Client: Which surface of the target does the binder cover? The target is an acetyltransferase from Idiomarinaceae, possibly a single domain of it, and the binder is a 63-residue minibinder.

Target sequence: MNIRFAKAADMPALTALEYQHYEAEGYPSAFLFQAYRQWPRMFWVAQTNREICGYVLAAPGEAKNEAWIMSALIGADYRGQGVGSILLQHALEELVSQGFKSIQLSVAPENTNALKLYEKLGFVIAERKDNYLGIGEHRVIMCFNASFSTCSNNA

Starting binder: MKRYETQEELKAAMAAALDRADRLYRRGEVTEEQKEEIERRIVIAFLRGNNGNREVDWDAGFN

Modelled complex:
């Protein structure tokens, strides 16, 4: 398995992967192409032979030196094989090397497998938000702190 | 190289390494830019040790 920056030629396969997992709620092709043009060095794919196993897309956040993981998706045929851990590890190392001090993501609180994976990678829960992405769309915000300071502390 | 049994032990060791980098900066032994590069190397070392067998060389970040 090889981890590399995404290429424009990958976008159809990534769009198909999004649709396979999320159907109509997945990122549309236009978004993926735009993200590739804006953040080409924050967009990674995992590949074996000629097949895309998964991808991670990150982008700069609102705060200085903050990045958000916008999507982390592994193809159904490659789940449970450690691909997500390897791909996310690579993305985190790259983001830290680029100078990001805080890497954040949101995850559904019932997605216990993803929560465990992120905690194992060194993310900590920073905040819980009800209805974050709309009514009934609750999220846990997790942060990896590369500056050895608390990512978020809602008193 | 040191080996750690838990993520918490590894995090504590990373904190000590980051504190060492901060002390070098406060003593004027490294610049702010040099301190930041050492810090990035320490965090990457944590990521690699945390994902592997928890064996880490903290001193490599200071070279």
């Amino acid at each position: 398995m090889n981890i590399r920056f995404a290429k424009a030629a990958d976008m159809p396969a990534l769009t198909a992967l999004e649709y396979q997992h999320y159907e109509a709620e997945g990122y549309p092709s236009a978004f993926l192409f735009q993200a590739y043009r804006q953040w080409p060095r924050m967009f990674w794919v995992a590949q074996t032979n000629r097949e895309i196993c998964g991808y991670v897309l990150a982008a700069p956040g609102e705060a200085k030196n903050e990045a958000w993981i916008m999507s982390a998706l592994i193809g159904a045929d490659y789940r449970g094989q450690g691909v997500g851990s390897i791909l996310l590890q690579h993305a985190l190392e790259e983001l830290v090397s680029q100078g990001f001090k805080s890497i954040q993501l949101s995850v559904a609180p019932e997605n216990t497998n993803a929560l465990k994976l992120y905690e194992k990678l060194g993310f900590v829960i920073a905040e819980r938000k009800d209805n974050y992405l709309g009514i009934g769309e609750h999220r846990v915000i997790m942060c990896f702190n590369a500056s050895f300071s608390t990512c978020s502390n809602n008193a | 190289m040191k080996r750690y049994e838990t993520q918490e032990e590894l995090k504590a060791a990373m904190a000590a390494a980051l504190d060492r980098a901060d002390r070098l900066y406060r003593r004027g032994e490294v610049t702010e830019e040099q301190k930041e590069e050492i810090e990035r190397r320490i965090v990457i070392a944590f990521l690699r040790g945390n994902n592997g067998n928890r064996e880490v060389d903290w001193d490599a970040g200071f070279n």

Consultant: The site is a patch of helices, strands and loops toward the target's C-terminal end, although the starting binder has no reliable placement. All structures and outcomes here come from computation, not from laboratory measurement.

Client: The first trial is N51A, in the binder's second helix. With no settled pose, Asn51 has no contacts to speak of. What happens?

Consultant: Predicted binding is much stronger, and this becomes the working design. Ala51 rests against the target's Gln89. Alanine is small and favors helices, so it may steady this segment while allowing a close approach.

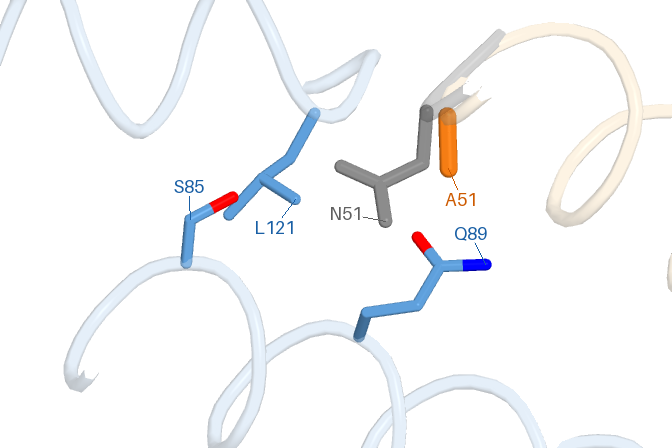
N51A near the target's Ser85, Gln89 and Leu121, with the old side chain gray, the new one orange and target residues blue. Throughout, dashed lines are the polar contacts of just the one model drawn; the text goes by what most predictions agree on, which may be fewer bonds.

Client: What about E36Q? Glu36, in the same helix, only grazes the target's Lys101.

Consultant: Predicted affinity decreases sharply. Gln36 has no consistent contact, and the binder's Lys11 loses its packing and backbone hydrogen bond with the target's Gly122. Glutamine has a similar shape but no charge, so attraction to Lys101 may matter even with little direct contact.

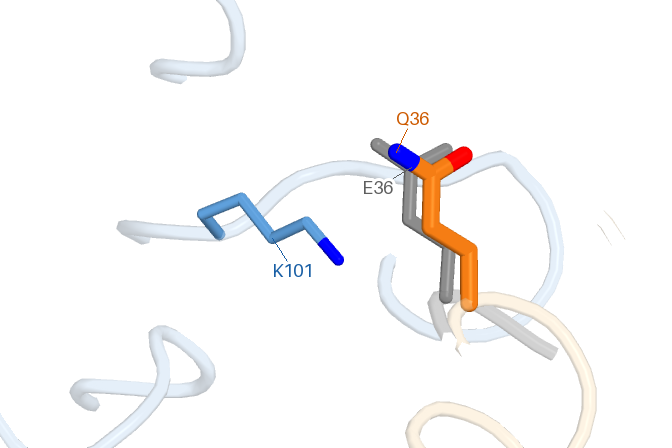
E36Q beside the target's Lys101.

Client: And I42V? Ile42, also in the second helix, makes no lasting contact with the target.

Consultant: The modelled interaction gets stronger, so Val42 joins Ala51 in the working design. Valine makes no steady contact either, but the binder's Leu18 now packs against the target's Ser147, while Ala51 eases away from Gln89. The effect looks indirect, perhaps an adjustment in how the helices fit together.

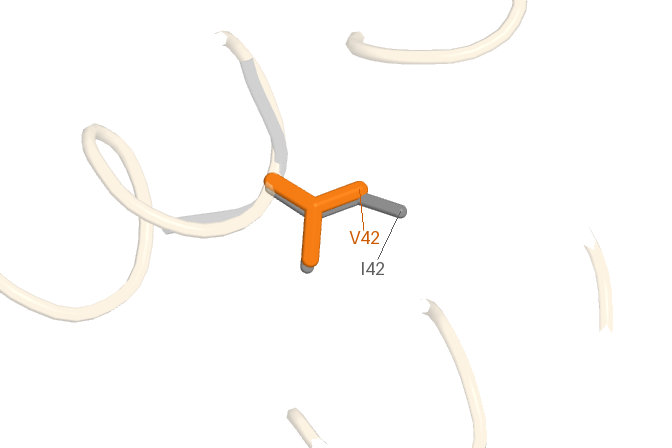
I42V, with no target residue close enough to draw.

Client: Next is E36K, where the glutamate still just brushes the target's Lys101.

Consultant: It scores far below the working design, and no reliable pose remains. A positive side chain would plausibly repel Lys101. Together with the glutamine result, this suggests a preference for negative charge here.

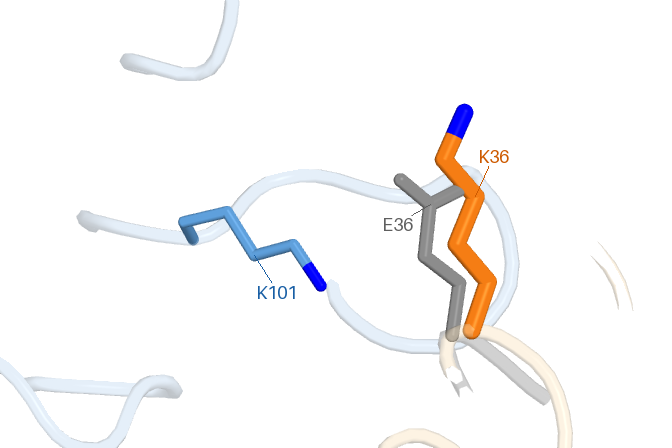
E36K overlaid on the earlier design's pose, beside the target's Lys101.

Client: In the first helix, Leu18 lies against the target's Ser147 and Phe148. How does L18H fare?

Consultant: Predicted binding is much weaker, with no dependable placement. Histidine's flat, polar ring probably cannot reproduce the fit of a branched aliphatic side chain against this loop.

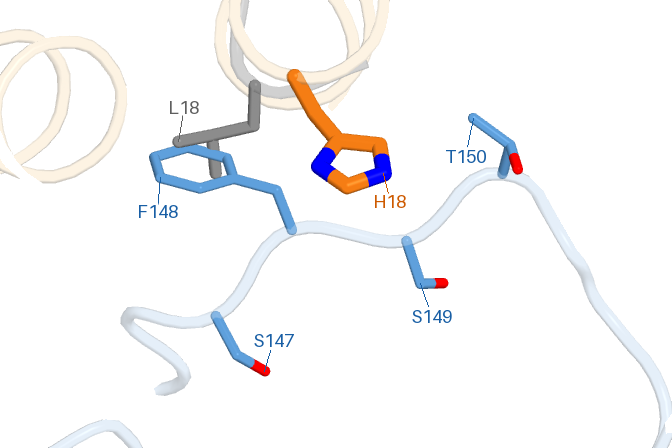
L18H near the target's Ser147, Phe148, Ser149 and Thr150.

Client: Its neighbor Asp19 also packs against the target's Phe148. What does D19S do?

Consultant: The modelled interaction gets far weaker. The binder shifts, and Ser19 holds no steady contact. Serine gives up both reach and negative charge, and either loss could be responsible.

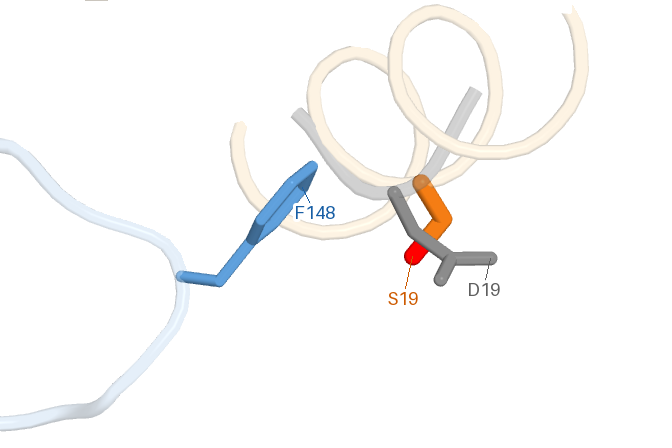
D19S beside the target's Phe148.

Client: Back in the second helix, Val43 nestles against the target's Val96, Phe144 and Ala146. What about V43I?

Consultant: There is a large decrease in predicted affinity, and the pose becomes uncertain. Isoleucine is just one carbon larger, which suggests that this hydrophobic spot has little spare room.

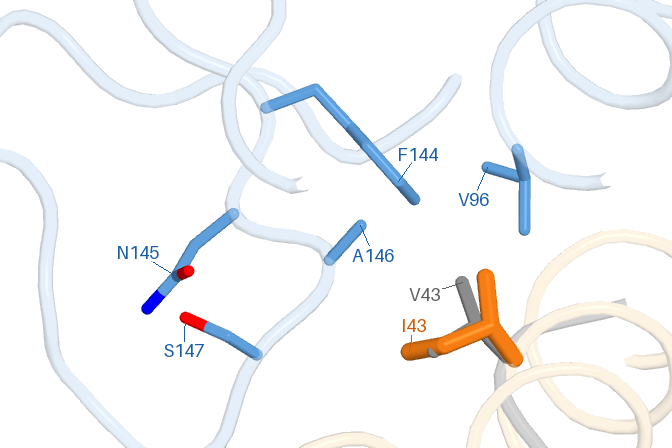
V43I overlaid on the earlier design's pose, among the target's Val96, Phe144, Asn145, Ala146 and Ser147.

Client: Then L47V. Leu47 packs against the target's Leu92, Glu93 and Phe144, and its backbone hydrogen-bonds to Gln89.

Consultant: Predicted binding is weaker. The binder moves, putting Val47 against a different patch: the target's Trp39, Ala59 and Met70. Binder Lys11 loses target Gly122, Leu18 loses Ser147, and Glu39 loses its salt bridge to Lys101. Valine may be too short to anchor the original arrangement.

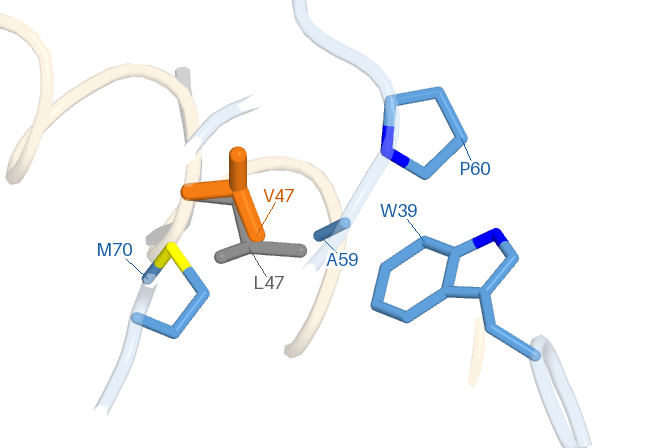
L47V near the target's Trp39, Ala59, Pro60 and Met70, with the old binder overlaid on the new pose.

Client: Phe46, next door, leans on the target's Phe144. What comes of F46P?

Consultant: The variant scores far below the working design and has no trustworthy pose. Proline removes the aromatic contact and tends to disrupt a helix, and this trial cannot separate those effects.

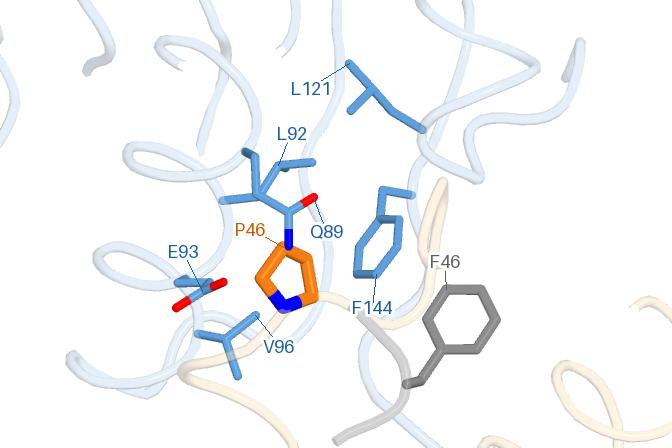
F46P overlaid on the earlier design's pose, near the target's Gln89, Leu92, Glu93, Val96, Leu121 and Phe144.

Client: How about R40E? Arg40 lies along the target's Val96 and Ser97.

Consultant: Predicted affinity decreases steeply, leaving no settled placement. Arginine's long chain offers packing surface that glutamate may not match. Reversing the charge could also upset interactions within the binder.

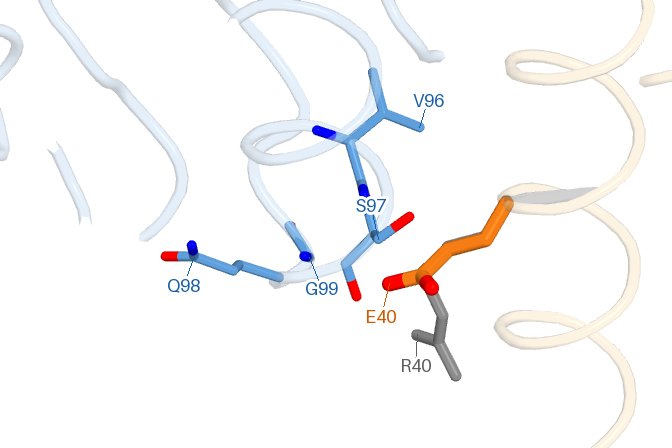
R40E overlaid on the earlier design's pose, near the target's Val96, Ser97, Gln98 and Gly99.

Client: Now L18F, at the leucine touching the target's Ser147 and Phe148.

Consultant: The modelled interaction gets much weaker, and the binder cannot be placed reliably. Phenylalanine is hydrophobic yet fares poorly, as histidine does, so leucine's size and shape seem to matter as well as its nonpolar character.

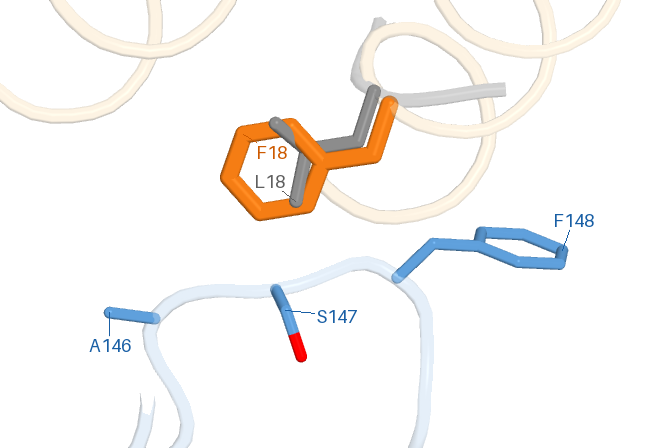
L18F overlaid on the earlier design's pose, near the target's Ala146, Ser147 and Phe148.

Client: And D19E, where the aspartate rests on the target's Phe148?

Consultant: Predicted binding is about the same, and the working design keeps Asp19. Glutamate also packs against Phe148. Unlike serine, it preserves both charge and reach, which may be why it is tolerated.

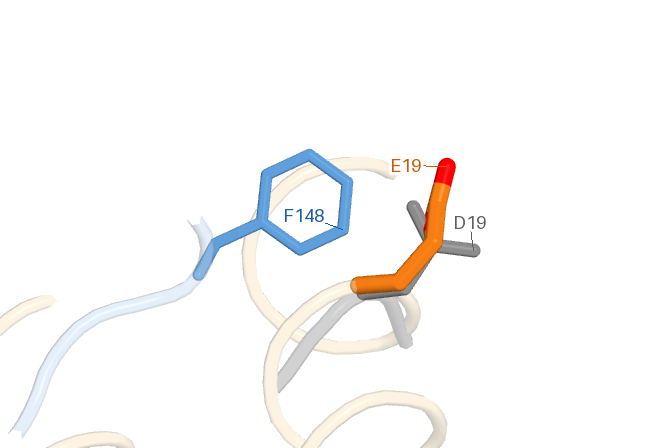
D19E beside the target's Phe148.

Client: Ala51 now only skims the target's Gln89. What does A51G do?

Consultant: It scores far below the working design, with no dependable pose. Since asparagine and glycine both favor helices less than alanine does, helix stability may explain this position better than its faint contact.

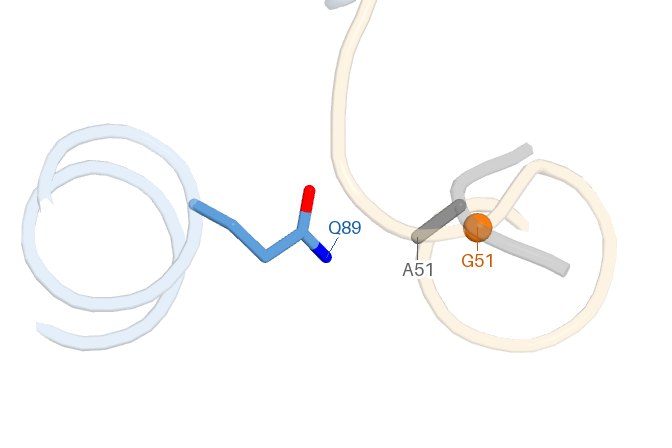
A51G overlaid on the earlier design's pose, beside the target's Gln89.

Client: What about L47H? The leucine still sits against the target's Leu92, Glu93 and Phe144, with its backbone bonded to Gln89.

Consultant: Predicted binding is far weaker, and the placement becomes unreliable. A polar ring probably suits this largely hydrophobic patch badly. Taken with valine, it points to a need for both nonpolar character and leucine's length.

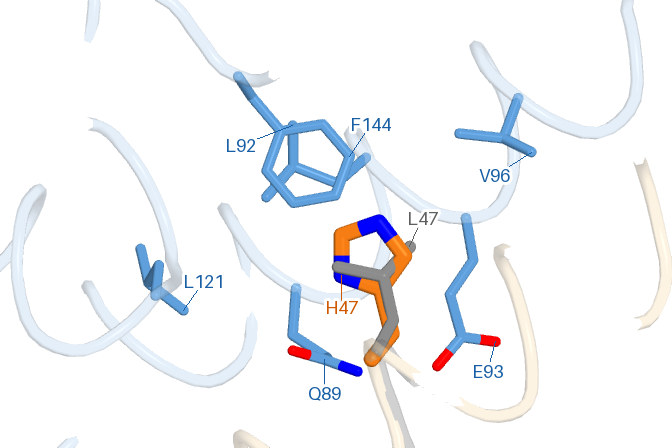
L47H overlaid on the earlier design's pose, near the target's Gln89, Leu92, Glu93, Val96, Leu121 and Phe144.

Client: Met14, in the first helix, makes only glancing contact with the target's Asn145. How does M14G turn out?

Consultant: Predicted affinity increases, and Gly14 is carried forward with Val42 and Ala51. Glycine itself hardly touches the target's Phe148, but the binder's Lys11, Ala15 and Phe46 all gain packing against that ring. Removing methionine probably makes room for it, outweighing glycine's usual cost in a helix.

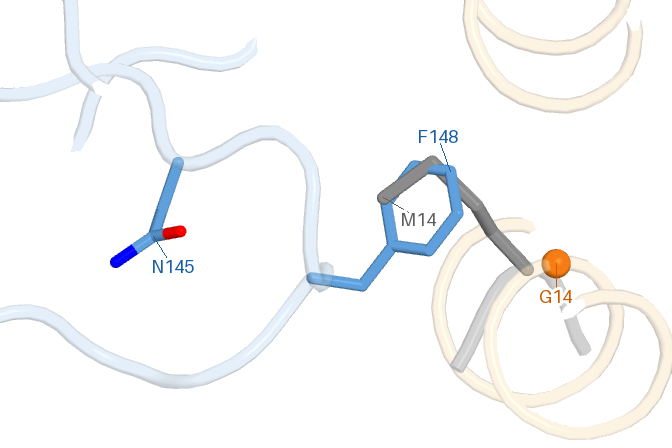
M14G near the target's Asn145 and Phe148.

Client: In this working design, Asp19 has no steady target contact. What does D19E do here?

Consultant: The modelled interaction is essentially unchanged, so Asp19 stays. Glu19 has no lasting contact either, and the two acids again appear interchangeable.

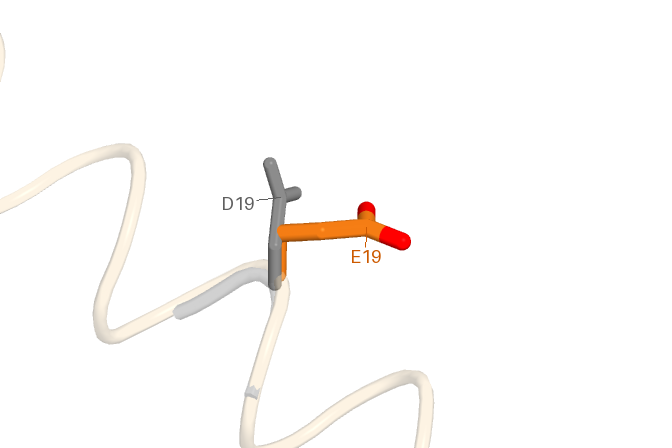
D19E, with no target residue near enough to draw.

Client: And Q7H? Gln7, in the first helix, hydrogen-bonds to the backbone of the target's Glu119 and Lys120.

Consultant: Predicted binding is much weaker. His7 merely brushes the target's Gly122, and the binder's Lys11 loses its hydrogen bond to that residue's backbone. A rigid ring probably cannot position its polar atoms as glutamine's flexible amide does.

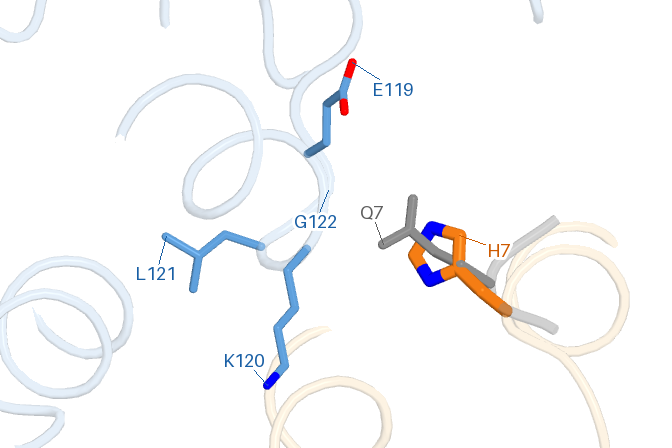
Q7H near the target's Glu119, Lys120, Leu121 and Gly122.

Client: Which design comes out best overall?

Consultant: The one carrying the substitutions M14G, I42V and N51A. It scores far above the start, and its interface is predicted with confidence.

Final binder: MKRYETQEELKAAGAAALDRADRLYRRGEVTEEQKEEIERRVVIAFLRGNAGNREVDWDAGFN

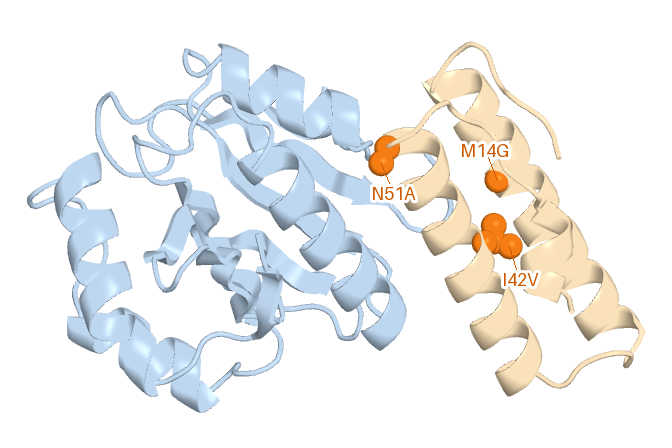
The final complex, with the target pale blue, the binder pale orange and side chains that differ from the start shown as orange spheres.

Client: So what does this target want from a binder?

Consultant: The predictions favor a closely fitted hydrophobic helix face over the target's Leu92, Val96 and Phe144, with Val43, Phe46 and Leu47 at its center and Arg40 and Ile44 alongside. They also favor room for the target's Phe148, which Gly14 appears to provide, with the binder's Lys11, Ala15, Leu18, Val43 and Phe46 packed around it.

At the rim, the binder's Gln7, Lys11 and Asn50 hydrogen-bond to the target's backbone between Glu119 and Gly122. Binder Glu39 and Arg48 form salt bridges with target Lys101 and Glu93, respectively, though neither is tested by substitution. Positions with little direct contact count too: the predictions prefer glutamate at 36, valine at 42, alanine at 51 and an acid at 19.

They disfavor rings at binder positions 7 and 18, extra bulk at 43, a shorter or polar side chain at 47, charge reversal at 36 or 40, proline at 46 and glycine at 51.